# An antibody Fv against the PKHD-type hydroxylase Bind_0236

The starting design is an antibody Fv that lays its third heavy-chain CDR loop along a strand of its target, the Fe2OG dioxygenase domain of Bind_0236 from Beijerinckia indica subsp. indica.

Target: TIFPPLFNRYDVGMGFGTHVDTAVRRNLDGSLRIRTDVSATLFLAGPEDYDGGELTIEDTYGTHSVRLPAGDLIIYPADSLHFVSPVTRGSRIASFFWIQS

Starting design: VH: EVKLQQSGAELARPGTSVKLSCKASGYTFATHTIQWIKQRPGQGLEWIGAVSARNGKARFSQKFKGKATLTADKSSSTAYMQLSSLSSEDSAVYFCARNYFTITGNNTKMESYWGQGTSVTVSA VL: DIVMTQSQKFMSTSIGDRVSITCKASQNNSNYFAWYQQKPGQSPKLLIYSATTRYTGVPDRFIGSESGTDFTLTISNMQSEDLADYFCQQGYGKTVAFGAGTKLELK

Predicted complex (target, then binder):
């Protein structure tokens, strides 16, 4: 089950600090409850369109700094530590959402 | 330049504890996981566990649960491992290490940096 | 925990030979599979990551390959500086494991 996706645009100086995703999500009207086991990010701007703005994910094996091509998707555990570093040039456009396993 | 500088050799008696340090430089310490690895003389490498420098959360292999405690201090950019209830089985070289992946476009690049190792000798 | 098996603890070889070191993993996660080289008194050094990708500065003679849960490090033209211990490593789930190692020796 996929929770309805959110879209964001980060301009220079914007980012998203360290967090873990909420384990249970609801849509805006409260009609759907989803256990969020997996986080997903769909990249809508390509790596040539911005600098900084890396999706950074920590797991047991190491730290991953990610900027994928527009149209590409990455999935990762919702309970992982992650953040988006500040954008230093251009605009980062992405959609992120959660998947119940 | 990324560097992990480990503390000096330790000589300890059985039943005591020792605390080893791994000081990081050349990168943002608070955004990385630090690994710890054991190597007994003439033996292979054993993964002990890892600690997040960001929030201090640690994970361990089953063998080392209860033996090792892992912590990280952001202000000094230093990771620590404490070994408790020392026995001759704990005599080894202990390494800290950091893995980092950069994924840009279709390309993945990994970097792996290791400290120089700390020798611990446990003798009566 | 993952089990990583390097069945040959020692391998005898000659300069110029083609040498293959094997590692069998209980699970497959080639994205987090690596080969390390270690010489006496030194820290391990990364050779291959993601099962097949050479680390920066590693000569072309080092070749990583995989088939299912069987992983192989091949040295196609063995040099004297390649005499060392070799360890496989894999991360799976929330743990990491190393193989016991394979020591390359001259015949």
């Amino acid at each position: 089950t996929i929770f309805p996706p959110l879209f964001n645009r980060y301009d220079v100086g914007m980012g998203f600090g360290t967090h873990v995703d909420t384990a249970v999500r609801r849509n805006l009207d409260g009609s759907l409850r989803i256990r969020t086991d997996v986080s997903a990010t769909l990249f809508l701007a390509g790596p040539e369109d911005y600098d900084g703005g890396e999706l950074t994910i920590e797991d047991t094996y190491g730290t991953h700094s990610v900027r994928l091509p527009a149209g590409d998707l990455i999935i990762y555990p919702a309970d992982s530590l992650h953040f988006v570093s500040p954008v230093t040039r251009g605009s980062r456009i992405a959609s992120f959402f959660w998947i119940q396993s | 330049e990324v560097k992990l500088q480990q503390s000096g050799a330790e000589l300890a008696r059985p039943g005591t504890s020792v605390k080893l340090s791994c000081k990081a430089s050349g990168y943002t310490f608070a955004t990385h996981t630090i690994q710890w690895i054991k190597q007994r003389p003439g033996q292979g490498l054993e993964w002990i566990g890892a600690v997040s420098a960001r929030n201090g959360k640690a994970r361990f292999s089953q063998k080392f649960k209860g033996k090792a405690t892992l912590t990280a201090d952001k202000s000094s950019s230093t990771a620590y491992m404490q070994l408790s209830s020392l026995s001759s089985e704990d005599s080894a070289v202990y390494f800290c290490a950091r893995n980092y992946f950069t994924i840009t476009g279709n390309n993945t690049k990994m970097e792996s940096y290791w400290g120089q190792g700390t020798s611990v000798t446990v003798s009566a | 925990d993952i089990v990583m098996t390097q069945s040959q603890k020692f391998m005898s070889t000659s300069i110029g030979d083609r040498v293959s070191i094997t590692c069998k993993a209980s699970q497959n996660n080639s994205n987090y599979f690596a080969w390390y080289q270690q010489k006496p008194g030194q820290s391990p050094k990364l050779l291959i990551y993601s099962a097949t990708t050479r680390y920066t500065g590693v000569p072309d003679r080092f070749i990583g390959s995989e088939s299912g849960t069987d992983f192989t490090l091949t040295i196609s033209n063995m040099q004297s500086e390649d005499l060392a211990d070799y360890f496989c490593q894999q991360g799976y789930g929330k743990t990491v494991a190393f193989g016991a190692g394979t020591k390359l020796e001259l015949k």

Binder residues carry HC or LC for the heavy or light chain, and unlabelled residues are the target's. Numbering is sequential along each chain. The structures and outcomes here are a model's presumably reasonable guesses, and none has been measured.

HC N99, HC F101, HC I103 and HC G105 pair backbone to backbone with the strand from T63 to R67. Both chains surround Y61 in the preceding turn, while CDR-H1 and CDR-H2 cover E58, L81 and F83.

## Around Y61

What follows from HC F101->L + HC N106->L? The phenylalanine rests against Y61 and H64, while the asparagine grazes P69 and D72.

Prediction: Computed affinity falls steeply, and the mutant finds no reliable pose. Losing the ring is a plausible cause, though neither mutation is tested alone.

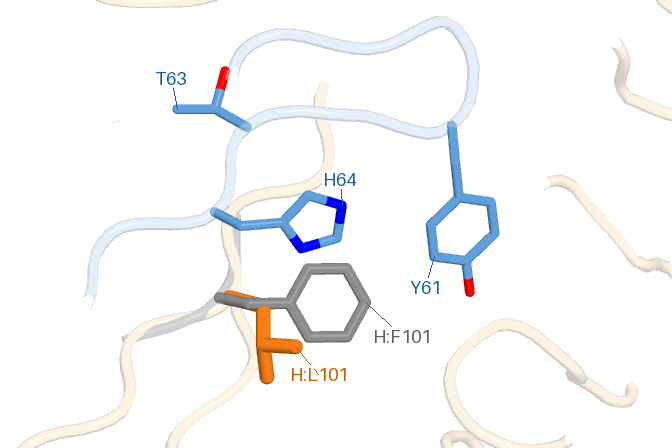
HC F101->L beside Y61, T63 and H64, with the old side chain gray, the new one orange and target residues blue. Dashes in these pictures mark polar contacts in a single prediction; the text counts only contacts that most of the models share.

How about HC S52->N + HC N106->D + HC M110->Q + LC Y32->F? The serine hydrogen-bonds to E58, and the next two residues only brush the target. The tyrosine lies against Y61 and hydrogen-bonds to D59 and H64.

Prediction: This mutant is expected to bind far worse, and its placement is uncertain. The missing tyrosine hydroxyl may contribute.

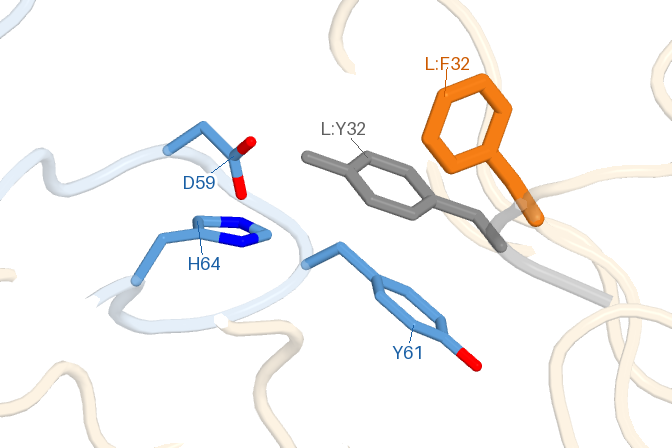
LC Y32->F near D59, Y61 and H64, with the mutant laid onto the earlier pose.

What if we make HC R54->F + LC Y32->K? The arginine forms a salt bridge with E58 and touches T18, L81 and F83. The tyrosine meets D59, Y61 and H64.

Prediction: Modelled affinity rises, and this mutant becomes the current lead. HC F54 lies against T18 and L81, while LC K32 forms a salt bridge with D59 and still holds Y61. The nonpolar contact, the new charge pair or both could be responsible.

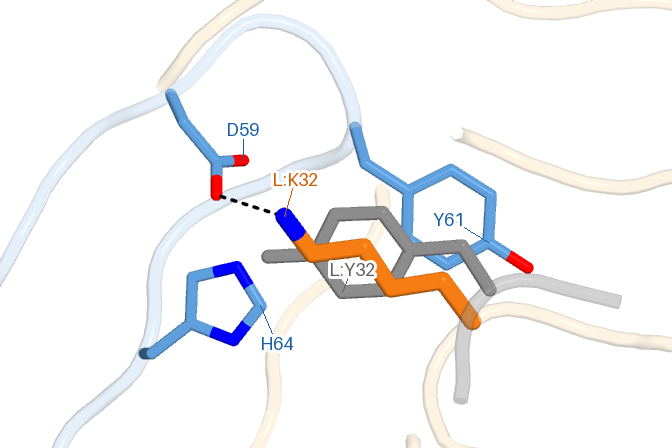
LC Y32->K beside D59, Y61 and H64.

## Along the paired strand

Where does HC S52->R + HC I103->L + HC G105->A take us? The serine bonds to E58, the isoleucine rests on V66, and the glycine pairs with the R67 backbone.

Prediction: The mutations are expected to destabilize the complex. HC R52 gains a salt bridge with E58 and HC L103 keeps V66, but HC A105 trades the R67 bond for contact with P69. The strand pairing may be fraying.

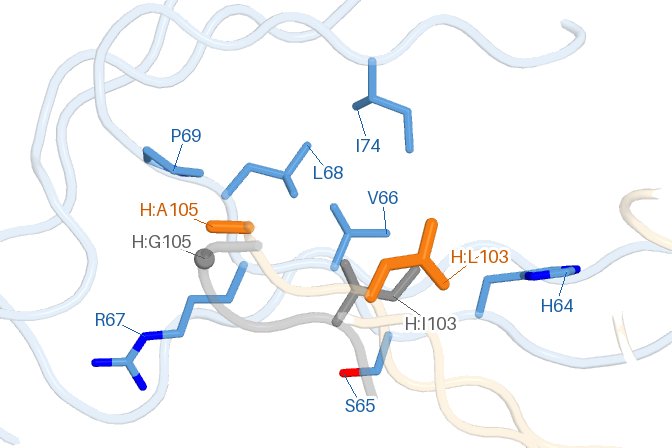
HC I103->L + HC G105->A along target residues H64 to P69.

What would you expect of HC G105->Q + LC F33->W? The glycine bonds to R67, and the phenylalanine hardly reaches Y61.

Prediction: Modelled affinity falls sharply. HC Q105 also exchanges R67 for P69, and LC W33 makes no lasting contact. Perhaps the pairing needs a backbone shape that glycine adopts most easily.

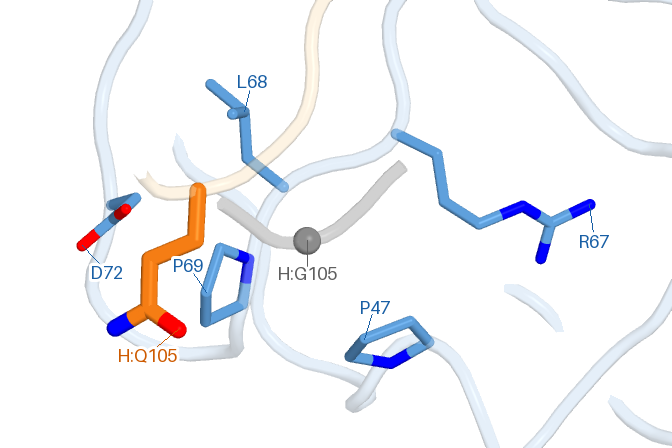
HC G105->Q near R67, L68 and P69.

How does HC N99->I + HC T104->I fare? The asparagine's side chain hydrogen-bonds to the Y61 backbone, and the threonine skims P47 and R67.

Prediction: Much worse binding is expected. The isoleucines touch G62 and R67, and the backbone pairing with T63 survives. However, HC I99 has no polar group to offer the Y61 backbone, a likely cost.

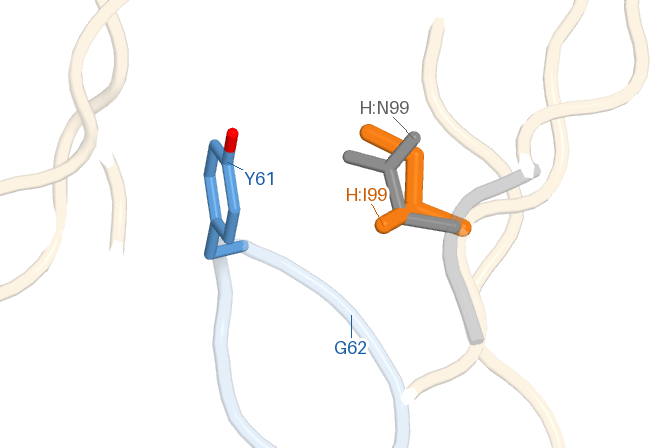
HC N99->I beside Y61 and G62.

And HC T104->F + LC K32->A? The threonine has only glancing contacts, whereas the lysine engages D59 and Y61.

Prediction: The modelled complex is greatly destabilized, leaving no dependable pose. Alanine cannot form the salt bridge, which may matter, but the added ring could also be at fault.

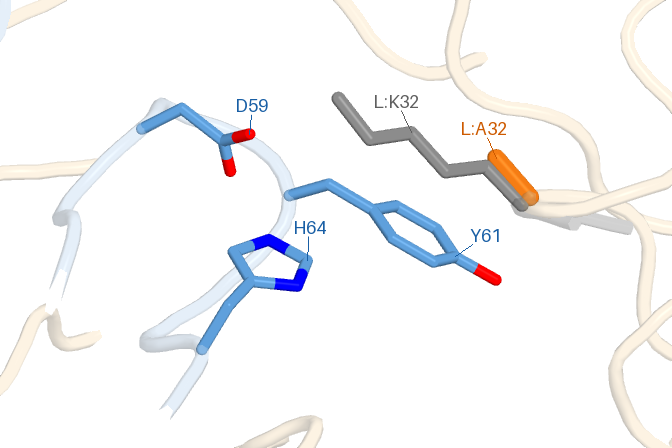
LC K32->A near D59, Y61 and H64, with the mutant laid onto the earlier pose.

## E58 and the neighbouring turn

What does HC T33->R + LC G91->V do? The threonine bonds to E58 and the D59 backbone and touches T60. The glycine grazes Y61.

Prediction: Computed affinity falls. HC R33 forms a salt bridge with E58 and LC V91 meets Y61, but the bond to the D59 backbone goes, as does that from LC K32 to Y61. The extra bulk may unsettle the turn.

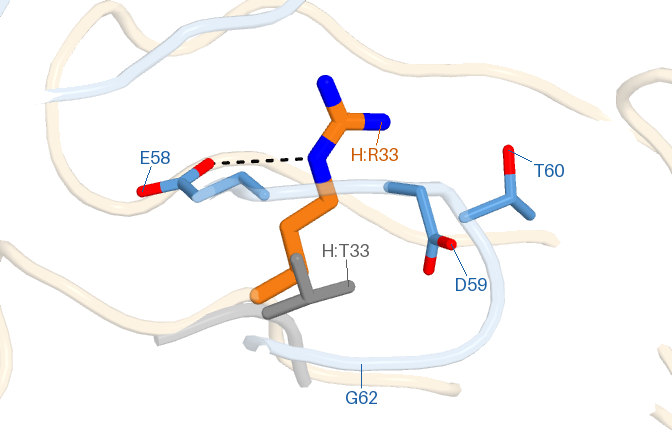
HC T33->R beside E58, D59, T60 and G62.

What of HC T31->Q + HC T33->N + HC S52->P? HC T31 touches F83 and bonds to T63 through its backbone, and the other two hydrogen-bond to E58.

Prediction: Together they are expected to stabilize the complex, and they are carried into the current lead. HC Q31 keeps F83 but loses T63, HC N33 retains the bonds to E58 and D59, and HC P52 settles against E58 and L81. Nearby, HC R59 gains a salt bridge with E58. A closer fit around that glutamate may explain the gain.

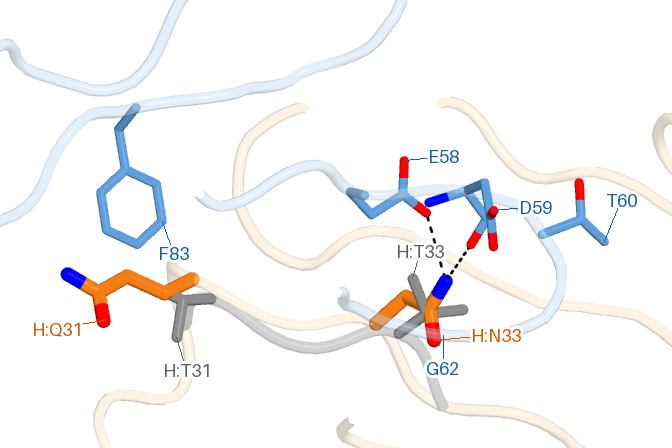
HC T33->N + HC T31->Q near E58, D59, T60 and F83.

Which way does HC N55->T + HC N99->L + LC A34->W go? The asparagines meet L81 and the Y61 backbone respectively, and the alanine just reaches Y61.

Prediction: There is a large fall in modelled affinity. HC L99 and LC W34 both press on Y61, which loses its hydrogen bonds to HC position 99 and LC Q89. HC T55 leaves L81. Added nonpolar contact seems a poor substitute for those bonds.

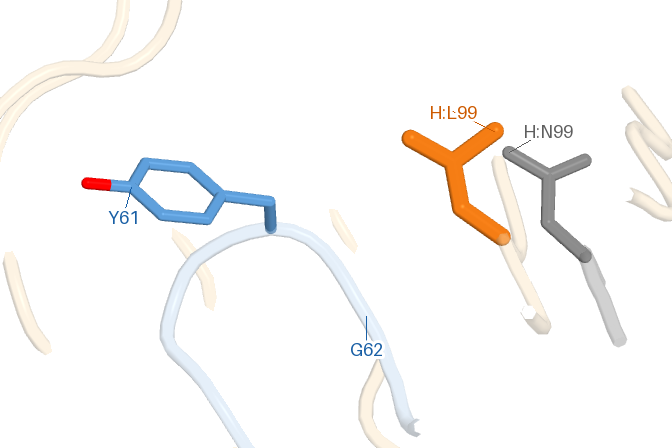
HC N99->L beside Y61 and G62.

## The strand's side chains and the L81 patch

What happens with HC Y100->K + HC T102->N + HC S112->T + LC G91->A? The tyrosine covers T63 and bonds to S65. The threonine brushes S65, the glycine brushes Y61, and the serine has no persistent contact.

Prediction: The mutant is expected to bind better and takes over as the current lead. LC A91 replaces LC V96 against Y61, and HC N33 reaches G62. The new heavy-chain residues touch little or nothing, so the contacts do not clearly explain the gain.

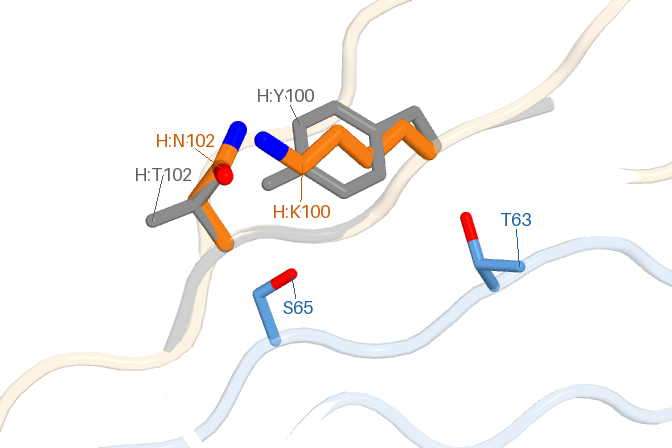
HC Y100->K + HC T102->N beside T63 and S65.

How would you judge HC P52->K + LC K94->L? The proline sits against E58 and L81, and the light-chain lysine skims T60.

Prediction: Computed affinity falls. HC K52 keeps the proline's partners and the LC L94 backbone bonds to T60, but HC N33 loses E58 and G62. The longer side chain may displace that neighbour.

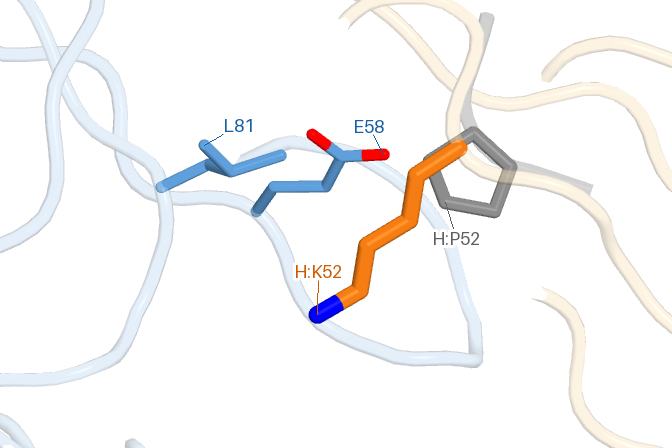
HC P52->K beside E58 and L81.

What comes of HC H32->L + HC F54->T + HC K100->Q + LC K94->N? The histidine bonds to T63, the phenylalanine covers T18 and L81, and both lysines make only faint contact.

Prediction: The mutations destabilize the modelled complex. HC Q100 gains a bond to S65, but HC L32 and HC T54 largely let go of the target, which probably outweighs it.

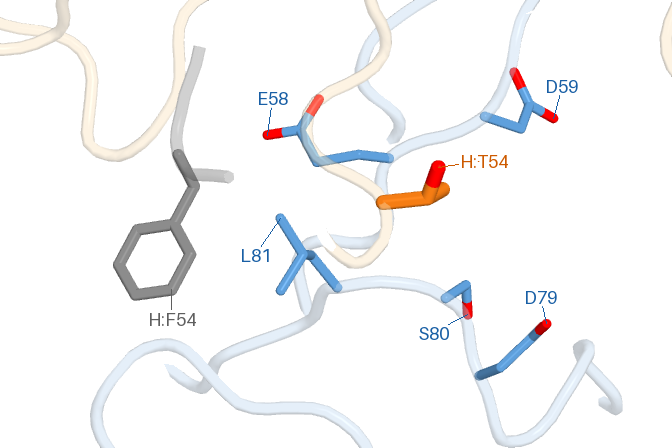
HC F54->T near E58, D79 and L81, with the old binder laid onto the new pose.

## Across the hairpin

What is the effect of HC I103->D + LC Q89->Y? The isoleucine rests on V66, and the glutamine hydrogen-bonds to Y61.

Prediction: Far worse binding is expected. HC D103 gains a bond to H64, but LC Y89 scarcely meets Y61 and HC G105 loses its bond to R67. Placing a charge against nonpolar V66 may add to the cost.

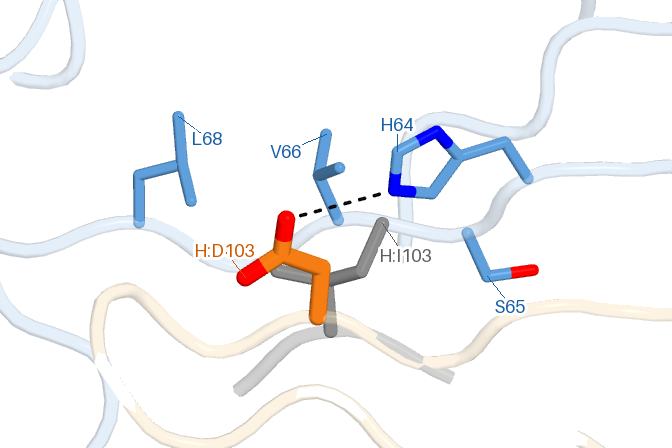
HC I103->D near H64, S65, V66 and L68.

How about HC N33->K + HC N99->Q + HC F101->Y + LC K94->H? The asparagines bond to E58, D59 and Y61 between them, the phenylalanine touches Y61 and H64, and the lysine grazes T60.

Prediction: Modelled affinity falls heavily. HC K33 forms a salt bridge with E58, yet HC Q99 misses the Y61 backbone bond and HC Y101 loses its contact with Y61. Even an amide may need the proper length at HC position 99.

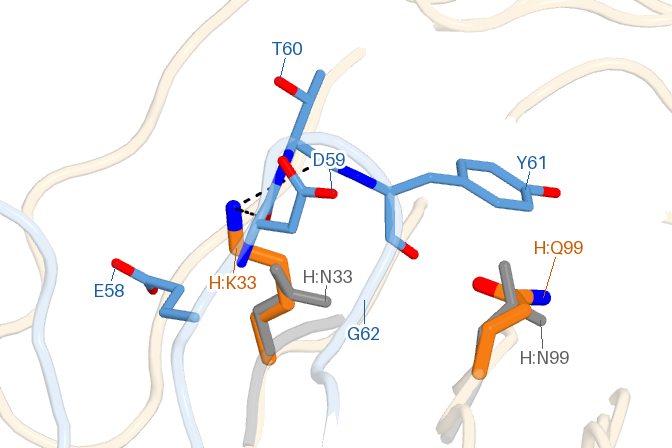
HC N33->K + HC N99->Q along target residues E58 to G62.

What do you make of HC N33->Q + HC F54->Y + HC N102->T + HC I103->L? HC N33 bonds to E58 and D59, HC F54 covers T18 and L81, HC N102 brushes S65, and HC I103 meets V66.

Prediction: These mutations are expected to destabilize the complex greatly. The latter three keep their contacts, but HC Q33 loses E58, and HC P52 and HC N55 come away from L81. Slightly larger side chains may disrupt a close fit.

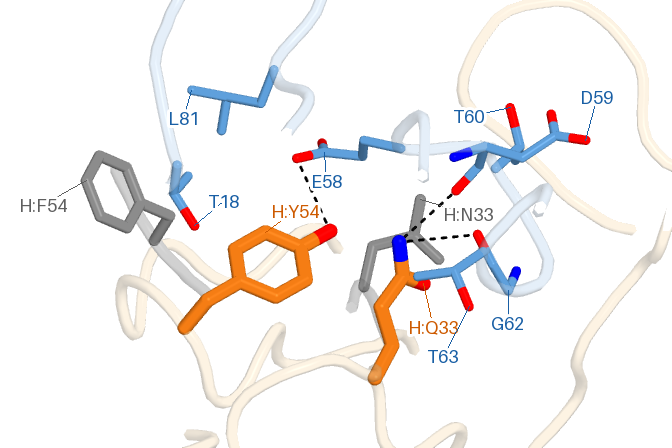
HC N33->Q + HC F54->Y near T18, E58, D59, G62 and L81.

## The whole interface

The best design, predicted to bind far better than the start, carries HC T31->Q + HC T33->N + HC S52->P + HC R54->F + HC Y100->K + HC T102->N + HC S112->T + LC Y32->K + LC G91->A.

Its sequence: VH: EVKLQQSGAELARPGTSVKLSCKASGYTFAQHNIQWIKQRPGQGLEWIGAVPAFNGKARFSQKFKGKATLTADKSSSTAYMQLSSLSSEDSAVYFCARNKFNITGNNTKMETYWGQGTSVTVSA VL: DIVMTQSQKFMSTSIGDRVSITCKASQNNSNKFAWYQQKPGQSPKLLIYSATTRYTGVPDRFIGSESGTDFTLTISNMQSEDLADYFCQQAYGKTVAFGAGTKLELK

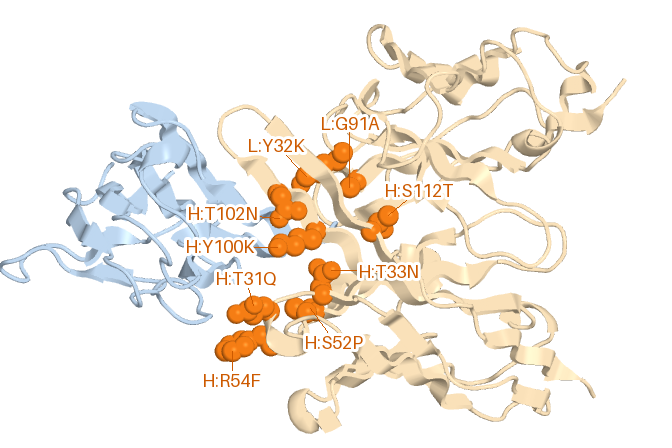
The final complex, with the target pale blue, the binder pale orange and side chains that differ from the start as orange spheres.

What does this target want? Every mutant combines mutations, so preferences at single positions are inferences. The predictions favor intact strand pairing, with asparagine at HC 99 to reach the Y61 backbone, phenylalanine at HC 101 against Y61 and H64, isoleucine at HC 103 on V66, and glycine at HC 105.

Around the turn, they favor lysine at LC 32 for D59, glutamine at LC 89 to bond with Y61, and a small alanine at LC 91. Near E58 and L81, they favor compact residues, asparagine at HC 33 and proline at HC 52, beside a nonpolar ring at HC 54.

They argue against long side chains at HC 33 or HC 52, even ones offering a salt bridge, against a charge facing V66, and against bulk that costs hydrogen bonds to Y61 or R67.